# Fitting a minibinder to a DUF952 protein

How does a small helical protein hold on to a surface that is part oily and part charged? The site on our target, a bacterial DUF952 domain-containing protein, mixes nonpolar side chains with acids, bases and exposed backbone. A binder has to displace water from this patchwork while compensating any polar groups it buries.

The target sequence: MRSAMSNEPMSSDSPSIVCKIATQQQWEQMQATGKLPPAPIDVADGFIHLSTEQQVPGTLAVHFAGQSGLVVLHIRVTDIEENLRWEKSRGGELFPHLYAELPVSAVERAESVSA

The starting design, a 92-residue minibinder: MSEEERERRREAAREMFRFRRRGFELVRRGVPEDSPEFQEAQWSYMMYHLYLEYGVPLEEAEAFRERELRRGLSGEERRRRMREAFEEARRR

Folding the sequences together gives this model.
């Protein structure tokens, strides 16, 4: 099945970092327990919602507008890729979804932000 | 918080983690969201989450779980209902 992708290298399009937008409280709890505490949307959907670095500004604007006390966690894809799926959202764009717990050890850096 | 309550919360946290892992495993195996197994894992996870994160007494969270399972929701209906329930819990 090489129909649509005959001339493009697949691996060069894959990000090395994906992001989780969390509250400061969730980040502190994650550091204390070793893994990201459940967020309501992640529980309901059955996977952890992540974003690419490029998707973060849009996610903040659409879903976190007006909120302070947020942290963007930068996650090494190689630490989670076994359970990472790229699936379409309602807008048709592919988003990374994690079908496992998110360990604190996968966090490369944390960046405080406001939406 | 008493030491007995702290121990109860630790036990609940272990169970919450077990059901979350169970849910992830079922998805990896391709088990449909409508299946009784998946529904039980998701609602059990939510029960402990309500107790631990939103302060819902455990007996009340257990009764809620039983009611939702008896409704026979589809996977899509379950997703919507759980989001609603989380919103309701946040308003406590």
């Amino acid at each position: 099945m090489r129909s649509a992708m005959s001339n493009e290298p697949m691996s060069s399009d894959s990000p090395s970092i994906v992001c989780k937008i969390a509250t400061q409280q969730q980040w502190e709890q994650m550091q204390a327990t070793g893994k990201l505490p459940p967020a309501p949307i992640d529980v309901a959907d059955g996977f952890i919602h992540l974003s690419t670095e490029q998707q973060v500004p849009g996610t903040l604007a659409v879903h976190f507008a007006g909120q302070s006390g947020l942290v963007v966690l930068h996650i090494r894809v190689t630490d989670i890729e076994e359970n990472l799926r790229w699936e379409k959202s309602r807008g048709g764009e592919l988003f990374p979804h994690l079908y496992a717990e998110l360990p604190v050890s996968a966090v490369e850096r944390a960046e405080s932000v406001s939406a | 918080m008493s030491e007995e309550e702290r121990e109860r919360r630790r036990e609940a946290a272990r169970e919450m983690f077990r059901f979350r892992r169970r849910g992830f495993e079922l998805v990896r195996r391709g088990v449909p969201e409508d299946s009784p197994e998946f529904q039980e894992a998701q609602w059990s996870y939510m029960m402990y989450h309500l107790y631990l994160e939103y302060g819902v007494p455990l007996e009340e969270a257990e009764a809620f779980r039983e009611r939702e399972l008896r409704r026979g929701l589809s996977g899509e209906e379950r997703r919507r209902r759980m989001r609603e329930a989380f919103e309701e819990a946040r308003r406590r």

Nothing here is measured: every structure and every outcome is a computed prediction. Each mutant is made from the running best and compared with it. At the outset that is the starting design, which has no reliable predicted placement on the target.

## Phe24Val

Binder Phe24 sits in helix 1, with no contacts we can trust. Would trimming its ring to a valine help or hurt the interaction?

Hurt, by prediction. The mutant has no reliable placement either, so contacts cannot explain the drop. Phe24 stays.

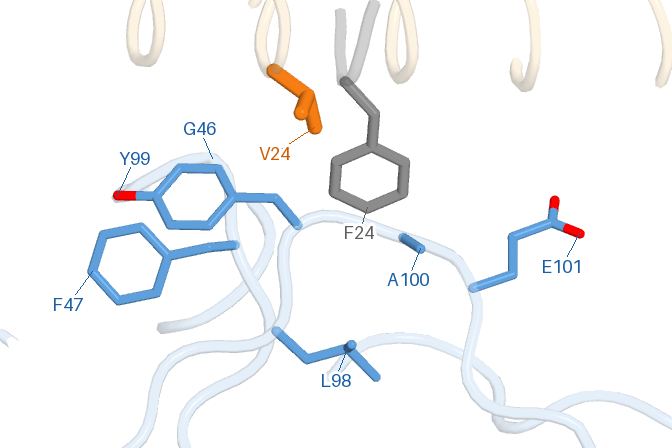
Phe24Val, with the old side chain in gray, the new one in orange, and target residues including Tyr99, Ala100 and Glu101 in blue. Dashes in these pictures mark polar contacts in a single prediction; the description keeps to bonds found in a majority of the models.

## Phe86Leu

Binder Phe86, in helix 4, has no established partner. Does a smaller, still nonpolar leucine cost us anything in binding?

Yes, predicted binding falls. The docking remains uncertain, leaving the cause open, and we retain phenylalanine.

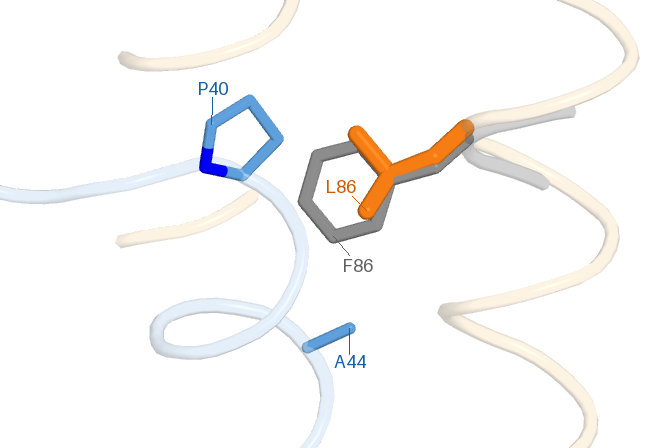
Phe86Leu near target Pro40 and Ala44, with the old binder laid onto the new pose.

## Arg28Glu

Binder Arg28 lies in helix 1, its contacts unresolved. How would reversing its charge with glutamate change the interaction?

It is predicted to weaken it. With no dependable structure of the complex, we cannot blame any particular repulsion. Arginine remains.

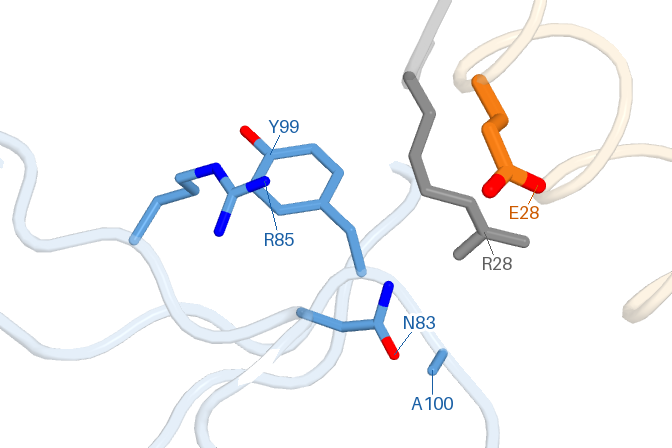
Arg28Glu with target Asn83, Arg85, Tyr99 and Ala100.

## Arg28Tyr

The same arginine, still without a known partner, now becomes a neutral aromatic. Arg28Tyr: keep or toss?

Toss; modelled binding worsens, and the placement stays doubtful. Both replacements remove a long, positive side chain, so its charge or reach may matter.

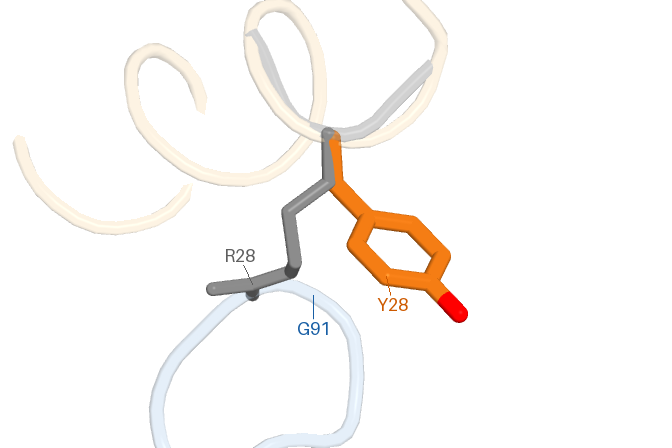
Arg28Tyr near target Gly91, with the old binder laid onto the new pose.

## Phe17Met

Binder Phe17, also in helix 1, has no assignable contacts. Does exchanging its rigid ring for a flexible methionine raise binding?

It doesn't; it lowers predicted binding. No trustworthy interface emerges to tell us why, and Phe17 stays.

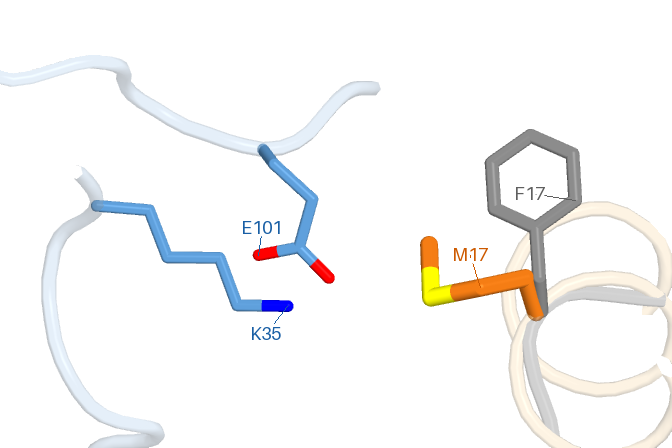
Phe17Met near target Lys35 and Glu101, with the old binder laid onto the new pose.

## Arg78His

What binder Arg78 touches from helix 4 is unclear. Would a shorter, mostly neutral histidine help or hurt?

Hurt, the calculation says. The binder's position is still too uncertain to suggest a reason, and the mutation is dropped.

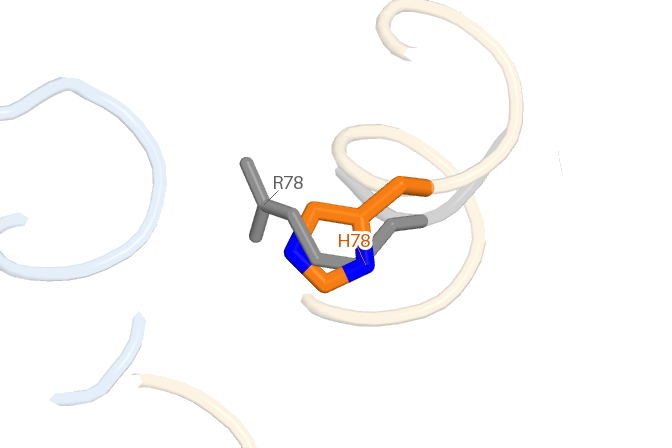
Arg78His, with the old binder laid onto the new pose and no target residue close enough to draw.

## Arg79His

Next door in helix 4, binder Arg79 also lacks defined contacts. Does histidine here cost us anything?

Yes, a loss of binding is predicted, again with no settled complex to interpret. The starting design remains the running best.

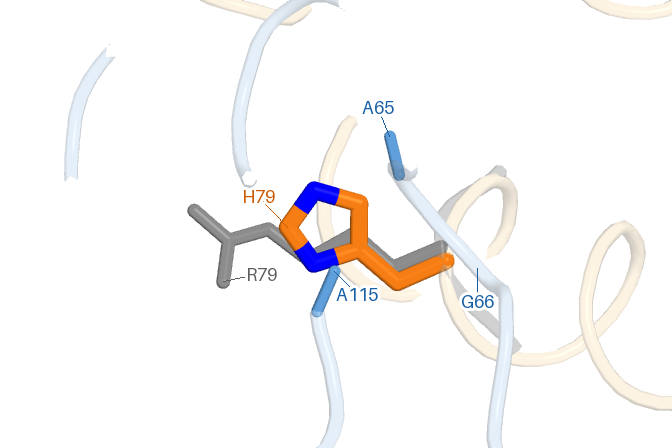
Arg79His near target Ala65, Gly66 and Ala115, with the old binder laid onto the new pose.

## His49Phe

Binder His49 sits in helix 2, with no partner we can name. How would replacing its polar ring with phenylalanine's nonpolar one change the interaction?

It would greatly strengthen it, by prediction. The binder now takes up a well-defined position, with Phe49 resting against target Pro38, Pro40 and Val43. Those side chains offer no hydrogen bonds, so they probably suit a hydrocarbon better than a histidine that must shed water to meet them. His49Phe becomes the running best.

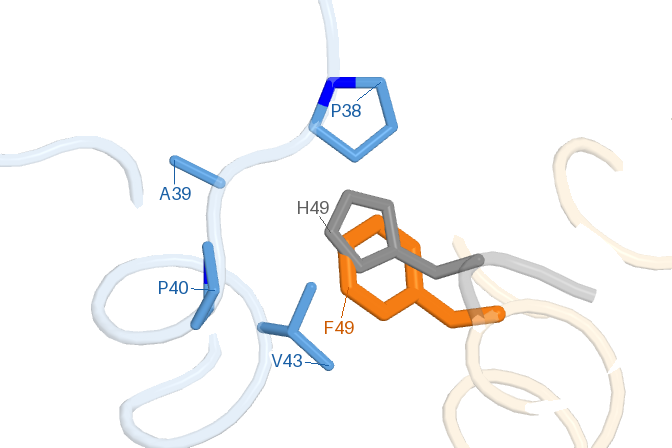
His49Phe with target Pro38, Ala39, Pro40 and Val43.

## Gln39Leu

Binder Gln39, in helix 2, makes no lasting contact with the target. Leucine in place of this polar residue: keep or toss?

Toss; computed binding worsens. Leucine finds no steady partner either, so the contacts offer no explanation. One possibility is that it leaves greasy surface exposed to water.

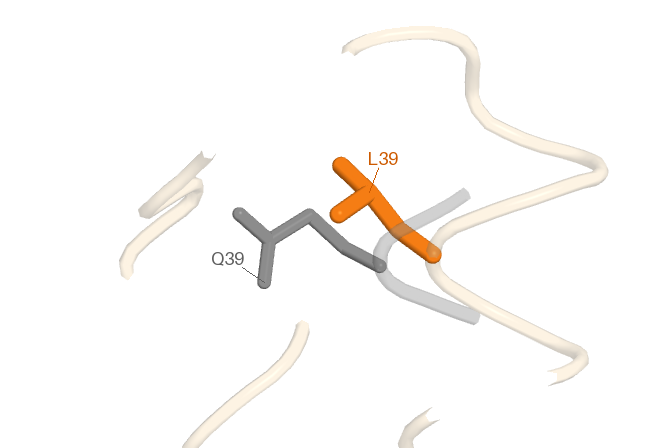
Gln39Leu, with no target residue close enough to draw.

## Met46Leu

Binder Met46, in helix 2, only grazes target Val43. Does leucine, similar in size but branched, raise binding?

It doesn't; predicted binding falls sharply, and Met46 stays. Leu46 holds no consistent contact with the target. Losing so light a touch hardly explains the drop, and methionine's flexible chain may also help neighboring side chains fit together.

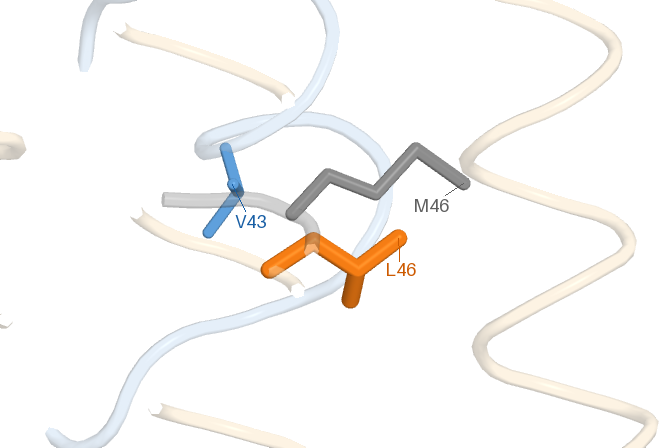
Met46Leu beside target Val43.

## Gln42Met

From helix 2, binder Gln42 forms a hydrogen bond to the backbone of target Val43. Would methionine, which lacks the amide, help or hurt?

Neither, really: predicted binding is about the same. Met42 brushes target Val43 and Gly46. The lost hydrogen bond may be worth little more than the bonds to water it replaces. With no gain to carry forward, the running best retains Gln42.

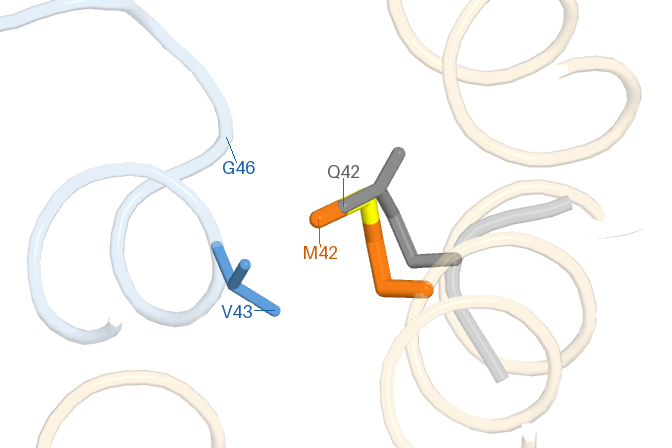
Gln42Met with target Val43 and Gly46.

## Met46Ile

We return to binder Met46 and its glancing contact with target Val43. Does isoleucine, which branches next to the backbone, cost us anything?

Yes, modelled binding declines, even though Ile46 sits more fully against Val43. Contact with that residue therefore cannot be the whole story. Both branched replacements lose to methionine, suggesting that this spot prefers an unbranched, adaptable chain. Met46 stays.

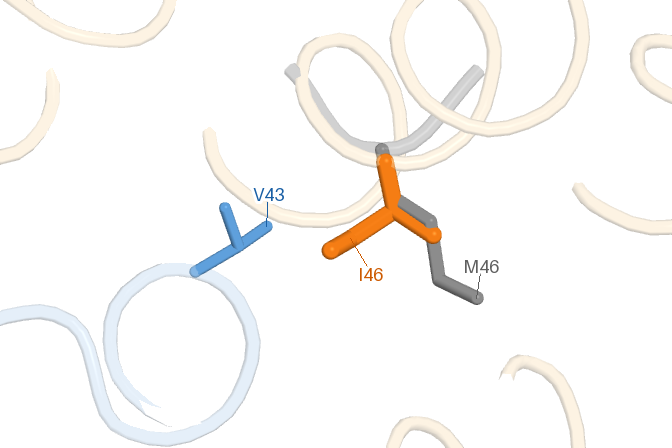
Met46Ile beside target Val43.

## Arg20Glu

Binder Arg20, in helix 1, lies against target Glu101 and forms a salt bridge with it. How would glutamate here change the interaction?

It is predicted to weaken it severely, and the binder no longer docks in a reliable way. The likely reason is that an attractive pair becomes two negative charges that repel each other. We retain Arg20.

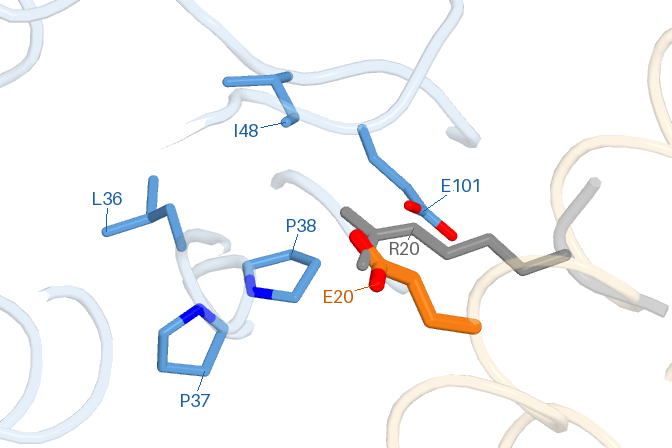
Arg20Glu with target Leu36, Pro37, Pro38, Ile48 and Glu101.

## Arg83Phe

In helix 4, binder Arg83 leans on target Ile41 and makes a salt bridge with target Asp45. Arg83Phe: keep or toss?

Toss; expected binding worsens. Phe83 preserves the Ile41 contact, and elsewhere binder Phe24 gains one with target Ile48, but the salt bridge is gone. Arginine seems to do two jobs, packing with its long side chain and pairing with its charged tip, and phenylalanine can only do the first.

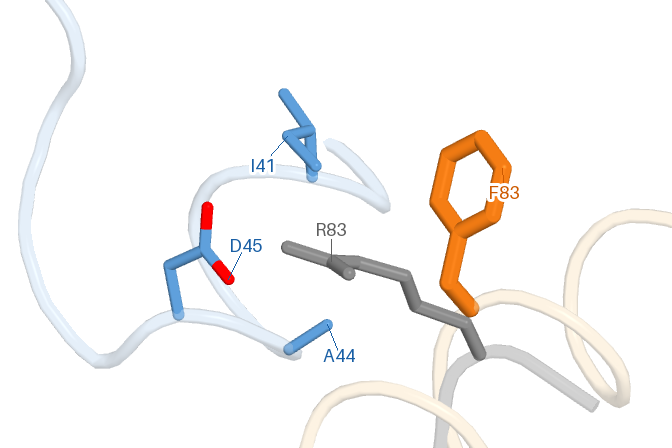
Arg83Phe with target Ile41, Ala44 and Asp45.

## Val27Glu

Binder Val27, in helix 1, nestles against target Tyr99, while its backbone makes a hydrogen bond to target Arg85. Does a negatively charged glutamate raise binding?

It doesn't; predicted binding drops steeply, and the complex loses its clear arrangement. Although Arg85 is a possible charge partner, pressing a carboxylate against the tyrosine ring probably costs more than any pairing repays. Val27 stays.

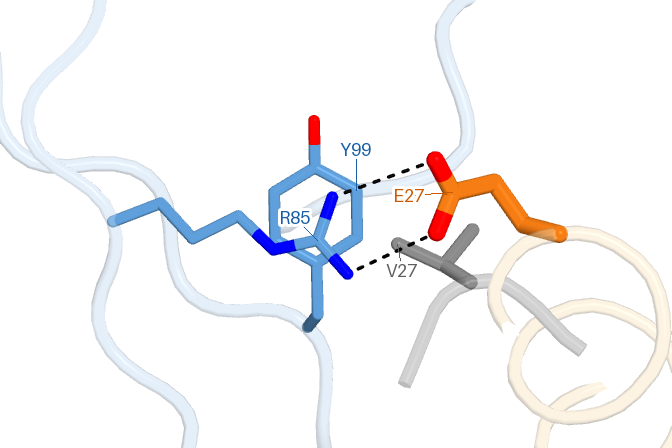
Val27Glu with target Arg85 and Tyr99.

## Phe49Val

Binder Phe49 spans target Pro38, Pro40 and Val43 from helix 2. Would shrinking it to valine help or hurt?

Help, and by a large predicted margin. Val49 touches just Pro38, and binder Phe17 loses its own contact with that proline, so added contacts are not the explanation. Perhaps valine preserves the nonpolar character that histidine lacks, while its smaller bulk lets the helices seat more comfortably. This mutant becomes the running best.

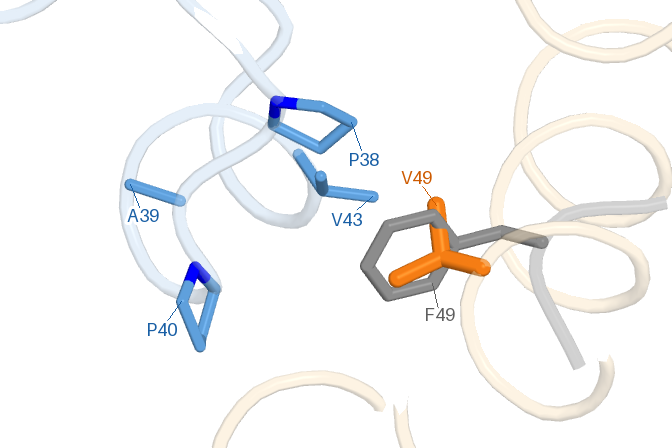
Phe49Val with target Pro38, Ala39, Pro40 and Val43.

## Arg20Glu alongside Val49

With Val49 in place, binder Arg20 still packs and pairs with target Glu101, and it also donates a hydrogen bond to the backbone of target Leu36. Does glutamate cost us anything in this setting?

Yes, a great deal of predicted binding is lost, along with any dependable placement. Glutamate cannot donate that hydrogen bond and would presumably repel Glu101. Arg20 stays.

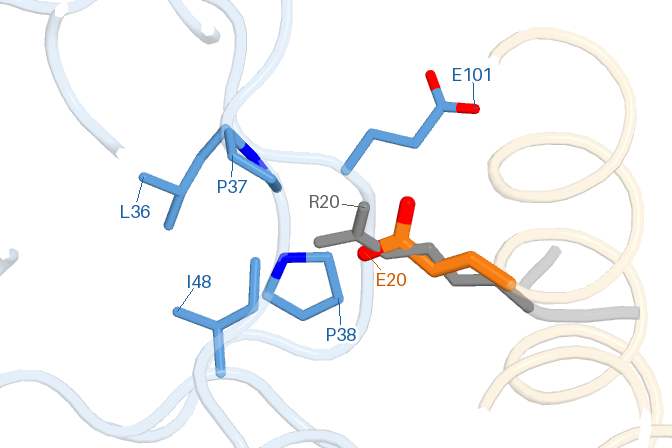
Arg20Glu with target residues including Leu36, Pro38 and Glu101.

## The resulting design: His49Val

The overall best is the Phe49Val mutant. It differs from the start only by His49Val, yet it has a well-defined modelled interface and is predicted to bind far better.

Its sequence: MSEEERERRREAAREMFRFRRRGFELVRRGVPEDSPEFQEAQWSYMMYVLYLEYGVPLEEAEAFRERELRRGLSGEERRRRMREAFEEARRR

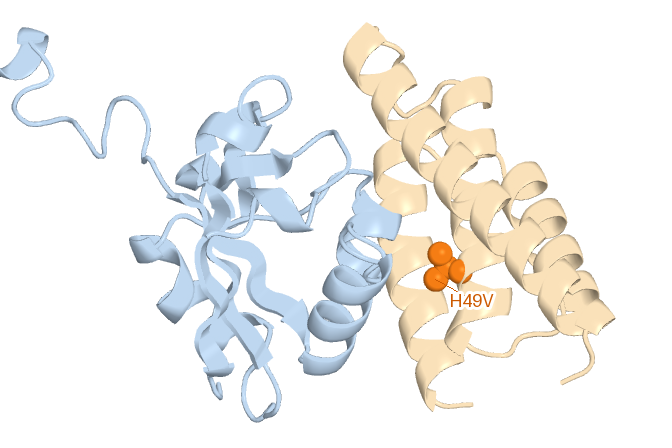
The whole final complex, with the target in pale blue, the binder in pale orange and the His49Val side chain as orange spheres.

## What this target wants

The predictions favor a compact nonpolar residue at binder position 49, against target Pro38: valine beats phenylalanine, which beats histidine. Binder Met16 and Tyr45 also meet Pro38, while binder Phe86 covers target Pro40 and Val43. At position 46, flexible methionine is preferred to leucine or isoleucine, although it has little direct contact.

Helix 1 covers another nonpolar patch, with binder Phe24 on target Ile48, Tyr99 and Ala100, and binder Val27 on Tyr99. The models favor keeping the ring at 24 and a small nonpolar side chain at 27.

Around these patches, they favor arginines facing the target's acids: binder Arg20 with Glu101, and binder Arg83 with Asp45. Binder Arg20, Arg28, Gln42 and Arg78 also form hydrogen bonds to the target backbone, though Gln42 appears replaceable by methionine. The preferences at binder positions 17, 24, 28, 78, 79 and 86 are less certain, since they come from mutants with no reliable placement.

The predictions argue against acids at binder positions 20 and 27, against trading the salt bridge at 83 for a ring, and against leucine at 39, where it finds nothing on the target to cover. On this surface, they favor matched charge and a comfortable fit over simply touching more of the target.